# Mutating a minibinder against dihydroneopterin aldolase

The target is dihydroneopterin aldolase from Rhodospirillales.

Target sequence: MRISEATLVLRGFEVQASIGIHDFEKAAPQRLLIDIELTLNSAARPEADHIDHVVDYDFLRTETAKLLTARHYELQETLCHDIAEFCLARSEVRHVSVYSRKPDVYPDCESVGFRLMASK

Starting binder: GVMEIKERLRALGEEVGVDPQDLSNLEIIMASYAEKGKADPEAEQYVLAQLKRLKEKYAVRPGKEEFAEVAEELMEAIRQ

This is the structural model for those sequences.
């Protein structure tokens, strides 16, 4: 078997985020859903069944939370850029897809969001 | 009116143990909405979306169904 591509997926990561350009968005945090997909540059085949041999996806949650607690984001675009940037800083990551969405902005929409895809 | 129903919702939420973060956010958002009122349709849409989320969240939680019902009542009052 030859693995052509391996992708680590975080889907539906829900956070409370200070994000948006409107006064009502700056007044209180809102729910934000984040998907991150990392394409790994080597065949991500662990040499053994052990955590030390796989990409640990906890950093996706912890680094994203750090970004959101450090500042108010005006644009989802900027947040997606910053997430993509810290993901691509890792040597094992070749490609990243980040999708951020606000589910609670319009009562008649599921969400309003932005998706960014980037490579080294 | 709107603010009377909002106060009933807040008090009920404290009584039945709604998540304190939800109550805190609701209070802030309602104060922001009250400042601009009907003059800002985007703020109105936002408040309605936030209340709809609270209604959906608590409608399925035993002991908190009335909170969801009062949230709907508040949404109806805002739409008038």
């Amino acid at each position: 078997m030859r693995i052509s591509e391996a992708t680590l997926v975080l889907r539906g990561f829900e956070v409370q985020a200070s994000i948006g350009i409107h006064d009502f968005e700056k007044a209180a945090p809102q729910r934000l859903l984040i998907d991150i997909e990392l394409t790994l540059n080597s065949a991500a085949r662990p040499e053994a069944d052990h955590i030390d041999h796989v990409v640990d996806y906890d950093f996706l949650r912890t680094e994203t939370a750090k970004l959101l607690t450090a500042r108010h984001y005006e644009l989802q675009e900027t947040l997606c850029h910053d997430i993509a940037e810290f993901c691509l800083a890792r040597s094992e990551v070749r490609h990243v897809s980040v999708y951020s969405r606000k589910p609670d902005v319009y009562p008649d929409c599921e969400s309003v969001g932005f998706r960014l895809m980037a490579s080294k | 009116g709107v603010m009377e129903i909002k106060e009933r919702l807040r008090a009920l939420g404290e009584e039945v143990g709604v998540d304190p973060q939800d109550l805190s956010n609701l209070e802030i958002i309602m104060a922001s909405y009250a400042e601009k009122g009907k003059a800002d349709p985007e703020a109105e849409q936002y408040v309605l979306a936030q209340l709809k989320r609270l209604k959906e969240k608590y409608a399925v939680r035993p002991g908190k169904e009335e909170f969801a019902e009062v949230a709907e009542e508040l949404m109806e009052a805002i739409r008038q």

All structures and binding effects described here are computed predictions, not measurements.

Mutant 1. Problem: Does I28→P push the binder's predicted affinity up or down? Solution: Up. In the binder's second helix, I28 rests against target A27 and A28, whereas proline touches only A27. Binder Q21 now meets target Q16, and binder I29 meets target A28, so the compact ring may help this helix settle. This mutant becomes the parent, the design that further mutations build on and are compared with.

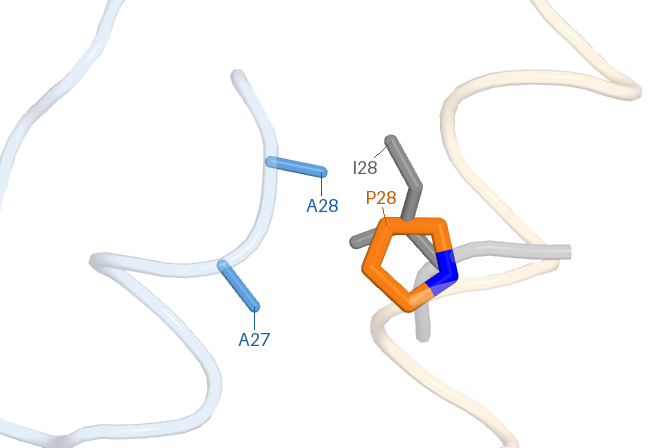
I28→P beside target A27 and A28, with the old side chain gray, the new one orange and target residues blue. In every panel, a dashed line is a polar contact in that particular model; some don't hold up in repeat predictions, and the text doesn't count them.

Mutant 2. Problem: Does N25→I weaken predicted binding? Solution: Yes, it does. Binder N25, in the second helix, hydrogen-bonds to target Q16 and touches target A28. Isoleucine keeps the A28 contact, but its hydrocarbon side chain cannot form the hydrogen bond, which probably explains the loss. N25 stays.

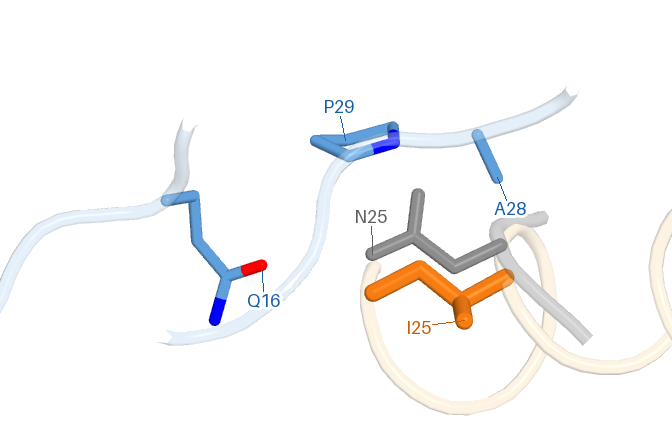
N25→I with target Q16, A28 and P29.

Mutant 3. Problem: Evaluate Y46→V against the parent. Solution: It probably underperforms, by a wide margin. From the binder's third helix, Y46 lies against target F24, E25 and V105. With valine, the binder cannot be placed reliably, suggesting that a short, branched side chain is a poor substitute for the broad ring. Y46 stays.

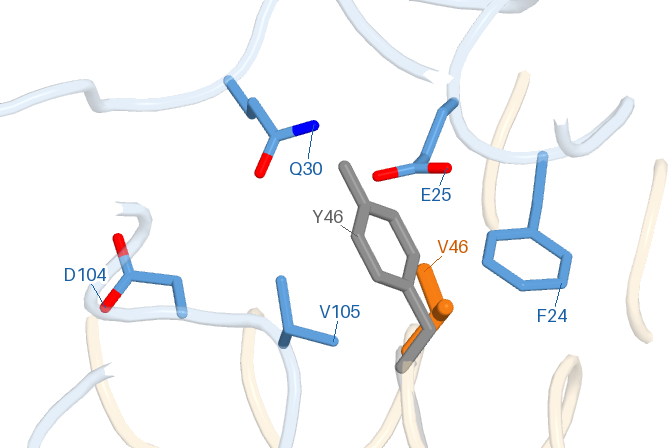
Y46→V laid onto the parent's pose, near target F24, E25 and V105.

Mutant 4. Problem: Which way would you expect A49→L to move affinity? Solution: Down, in the prediction. Both side chains sit against the target loop from D104 to P107. With leucine, however, binder Y46 loses target E25 and V105, and binder L48 loses target P107. The added bulk seems to pry its third-helix neighbors away, so the parent keeps alanine.

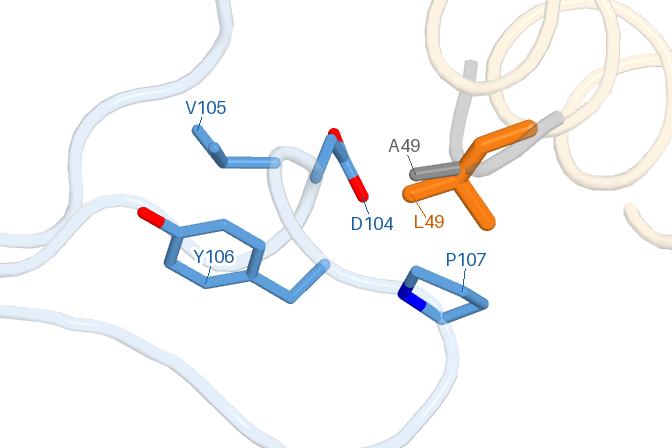
A49→L with target D104, V105, Y106 and P107.

Mutant 5. Problem: Does R53→H make for a weaker binder in the model? Solution: No, a stronger one is predicted. Binder R53, in the third helix, forms a salt bridge with target D104 but sits close to the positive target R31. Histidine touches both and hydrogen-bonds to R31. Being mostly neutral, it plausibly relieves enough repulsion to outweigh the lost bridge. The parent now carries P28 and H53.

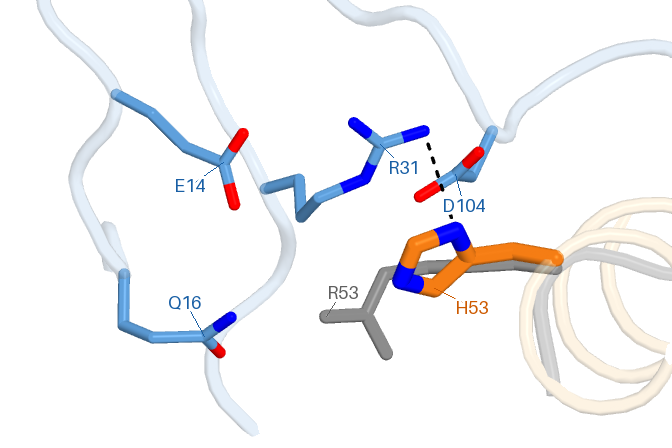
R53→H with target E14, Q16, R31 and D104.

Mutant 6. Problem: How does the reversal P28→I compare with the parent? Solution: It probably does worse. Isoleucine regains target A28, while binder N25 picks up target P29 and binder E42 leans on target H22. But binder Q21 and N25 both lose target Q16, and N25 also leaves target A28. The hold on Q16 may be worth more than the gains. Proline stays.

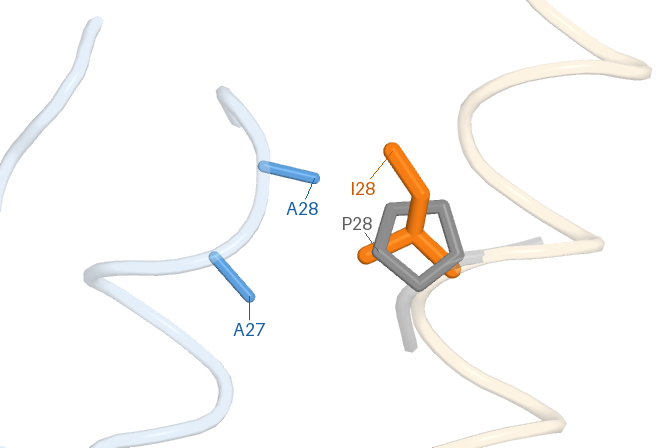
P28→I with target A27 and A28.

Mutant 7. Problem: Does Y46→E raise or lower predicted affinity? Solution: It lowers it sharply. The parent's tyrosine spans target F24, E25, Q30 and V105, and no dependable complex emerges with glutamate. Losing the ring is a likely cause, and a negative charge near target E25 could add to it. The parent is unchanged.

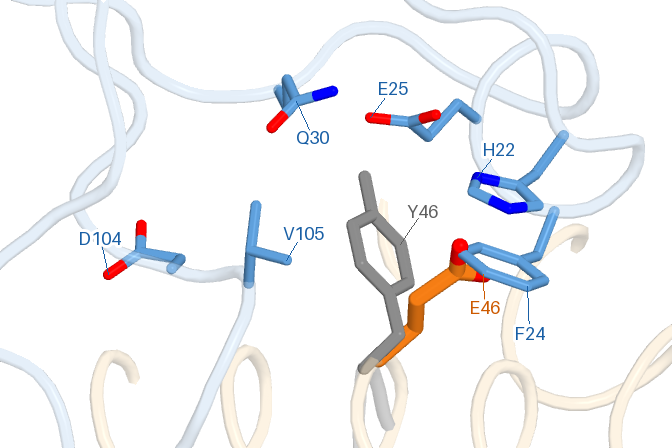
Y46→E laid onto the parent's pose, near target F24, E25, Q30 and V105.

Mutant 8. Problem: Is Q45→F expected to weaken binding? Solution: Yes, predicted binding is much weaker. Binder Q45, in the third helix, rests on target P107. A rigid phenyl ring may not fit beside that loop, but the mutant's placement is too uncertain to tell. Q45 stays.

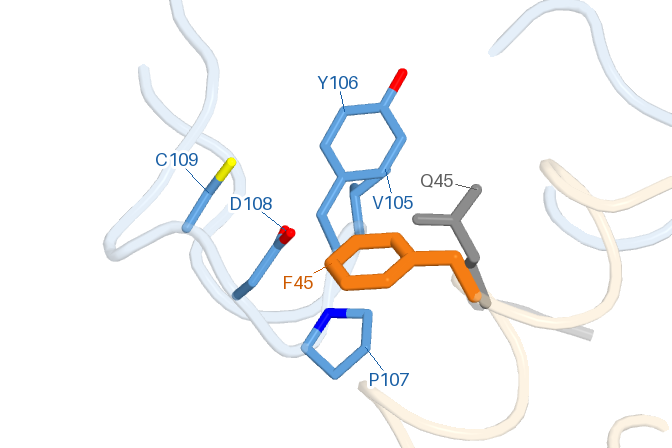
Q45→F laid onto the parent's pose, near target Y106, P107 and D108.

Mutant 9. Problem: Weigh Y46→L against the parent. Solution: It probably falls far short. Tyrosine's contacts with target F24, E25, Q30 and V105 give way to a binder with no convincing position. Leucine is sizable and hydrophobic, so those properties alone seem insufficient without a flat ring. Tyrosine is retained.

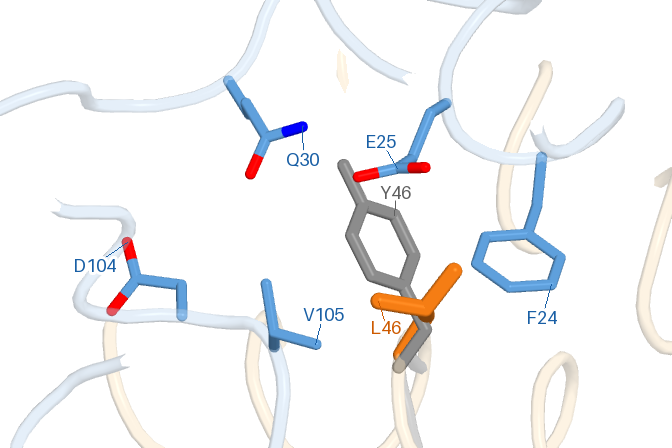
Y46→L laid onto the parent's pose, near target F24, E25, Q30 and V105.

Mutant 10. Problem: Would you expect S32→R to send affinity up or down? Solution: Far down, as modelled. The small S32 in the binder's second helix touches target F24. A long, charged arginine may crowd that spot, though there is no trustworthy complex to confirm it. Serine stays.

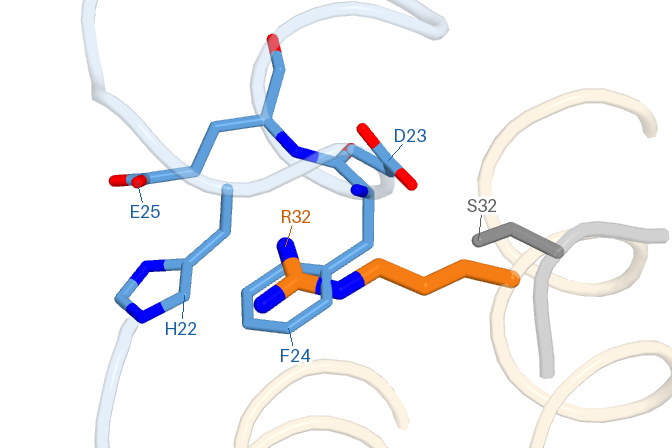
S32→R laid onto the parent's pose, near target H22, D23, F24 and E25.

Mutant 11. Problem: Does Q21→H weaken modelled binding? Solution: Yes, greatly. Binder Q21, in the second helix, lies against target Q16. Histidine finds no lasting contact, and binder S32 also loses target F24. Glutamine's flexibility may give it a reach that the ring lacks. Q21 stays.

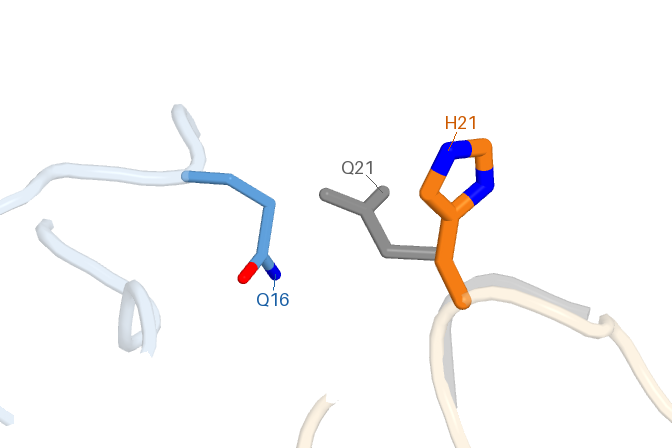
Q21→H with target Q16.

Mutant 12. Problem: Assess K52→A relative to the parent. Solution: It probably performs far worse. From the third helix, binder K52 hydrogen-bonds to the backbone of target P107. Alanine has no stable partner, while binder L48 loses P107 and binder S32 loses target F24. A methyl group is apparently too short to engage the loop. Lysine is kept.

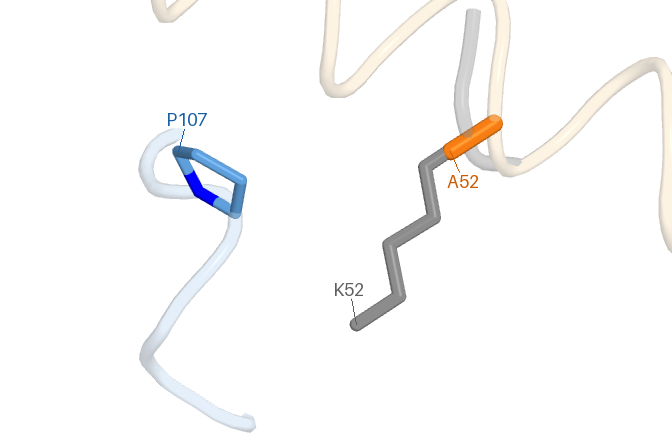
K52→A with target P107.

Mutant 13. Problem: Does A43→L move computed affinity up or down? Solution: Up. Both residues touch target F24 from the binder's third helix, and leucine likely covers more of that hydrophobic ring. The gain comes even though binder I29 loses target A28 and binder S32 loses F24. L43 joins P28 and H53 in the parent.

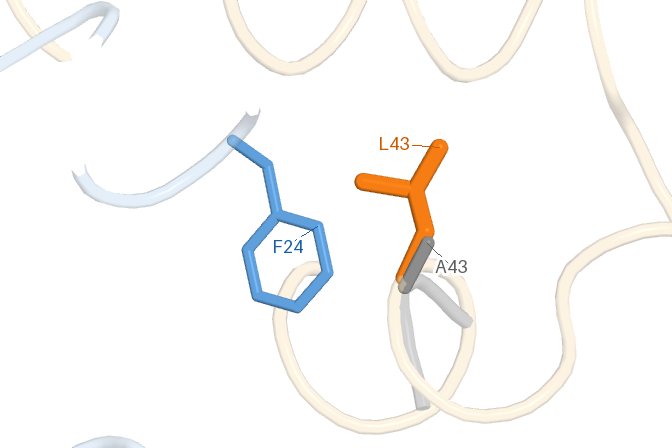
A43→L with target F24.

Mutant 14. Problem: Is the binder predicted to be weaker with N25→E? Solution: Yes, much weaker. In this parent, N25 hydrogen-bonds to target Q16 and the backbone of target P29. Glutamate only leans on target A28 and P29, perhaps because it lacks the amide's hydrogen-bond donor. The binder shifts: its Y46 gains a hydrogen bond to the target A28 backbone, but its Q21, Y46 and L48 lose target Q16, V105 and P107, respectively. N25 stays.

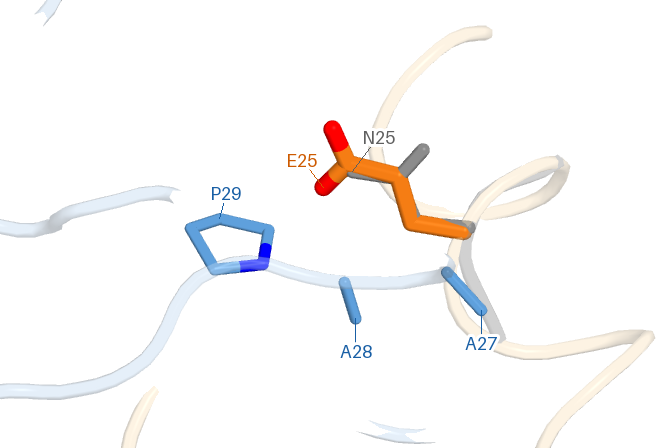
N25→E with target A27, A28 and P29, the parent laid onto the mutant's pose.

Mutant 15. Problem: How does Y46→H fare against the parent? Solution: It probably underperforms. Histidine keeps target F24 and Q30 and hydrogen-bonds to the target D104 backbone, but gives up E25 and V105. Binder P28 and Q45 gain target A28 and Y106, respectively, while binder A49 loses V105 and binder Q50 and H53 lose D104. The smaller aromatic ring seems a partial substitute, costing less than valine, glutamate or leucine. Y46 stays.

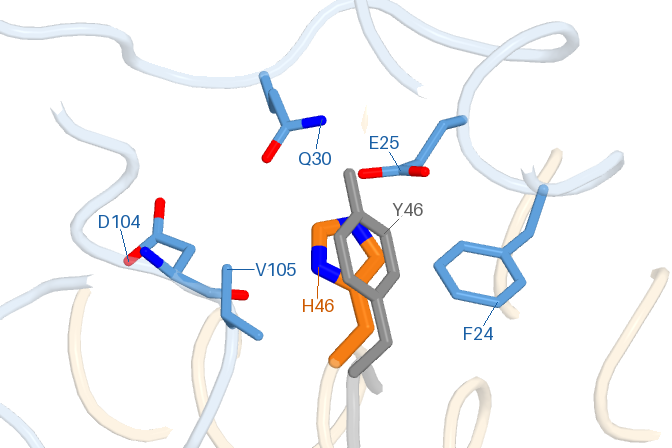
Y46→H with target F24, E25, Q30, D104 and V105.

Mutant 16. Problem: Does L23→I push predicted affinity up or down? Solution: Neither direction, it seems. At this second-helix position, neither side chain keeps in touch with the target, which fits a neutral swap between similar residues. The parent keeps L23.

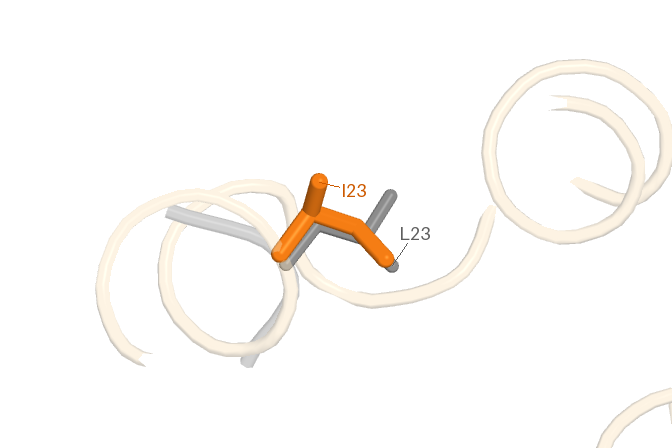
L23→I, with no target residue close enough to be drawn.

Mutant 17. Problem: Does K52→I weaken computed binding? Solution: No, it is about the same. In this parent, K52 both rests on target P107 and hydrogen-bonds to its backbone. Isoleucine loses the bond but still meets the proline, which alanine fails to do, so nonpolar contact appears sufficient. K52 is retained.

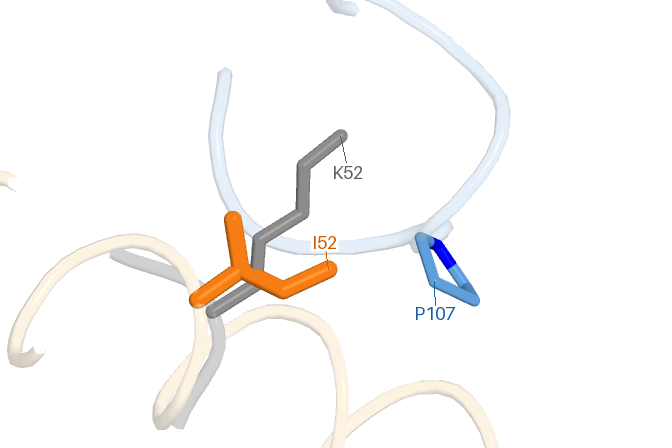
K52→I with target P107.

Mutant 18. Problem: Evaluate K52→D against the parent. Solution: It probably does worse. Aspartate keeps neither of lysine's interactions with target P107. Like alanine, it seems unable to engage the proline, though the contacts do not explain why its penalty is smaller. Lysine stays.

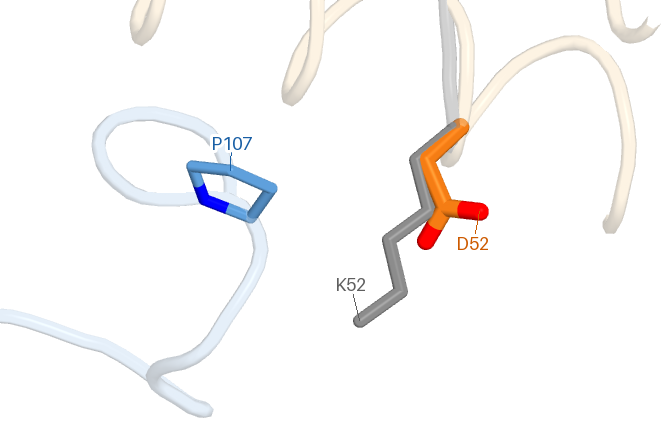
K52→D with target P107.

Mutant 19. Problem: Which way does L48→F shift modelled affinity? Solution: Neither way, apparently. Leucine and phenylalanine both meet target P107 from the third helix, suggesting room for either hydrophobic shape. Binder Q45 gains target Y106 without a clear benefit, and the parent keeps L48.

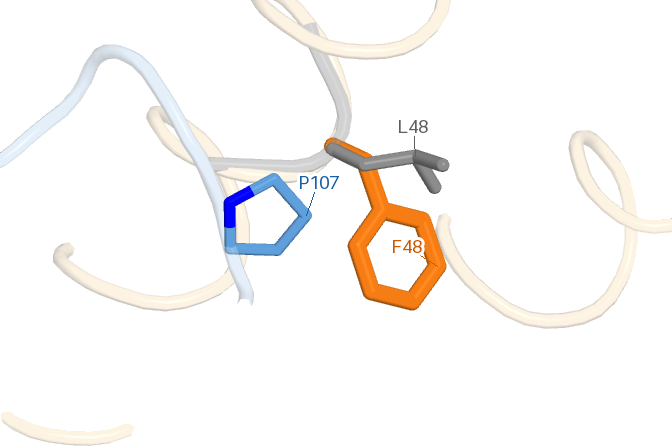
L48→F with target P107.

The best design is mutant 13, carrying I28→P + A43→L + R53→H. It is predicted to be far better than the start, and its interface is modelled with confidence.

Final binder: GVMEIKERLRALGEEVGVDPQDLSNLEPIMASYAEKGKADPELEQYVLAQLKHLKEKYAVRPGKEEFAEVAEELMEAIRQ

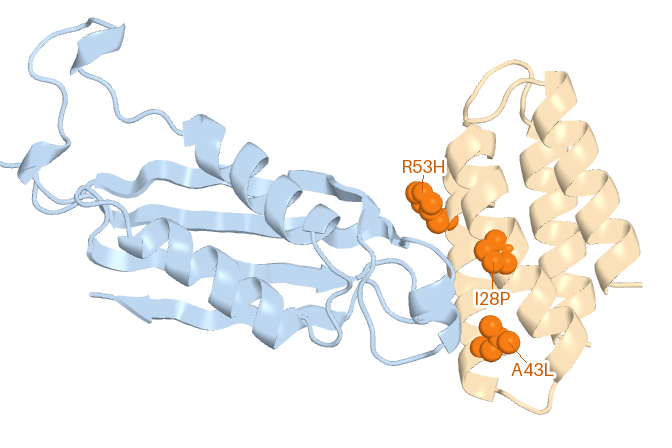
The final complex, with the target pale blue, the binder pale orange and the side chains from I28→P + A43→L + R53→H as orange spheres.

What does this target want from a binder? On the third helix, the predictions favor tyrosine at 46 across target F24, E25, Q30 and V105, and leucine at 43 against F24. Facing the target's D104 to P107 loop, they favor a small alanine at 49, glutamine over phenylalanine at 45, and a side chain at 52 that reaches P107, whether lysine or isoleucine. Position 48 accepts leucine or phenylalanine, and histidine is preferred to arginine at 53, beside target R31. Binder E42 and Q50 hydrogen-bond to target H22 and the D104 backbone, respectively, but remain untested.

On the second helix, the predictions favor proline at 28 and the amides Q21 and N25 facing target Q16. Across the binder, they argue against replacing those amides, removing the ring at 46, adding bulk at 32, 45 or 49, and shortening 52 to alanine or aspartate.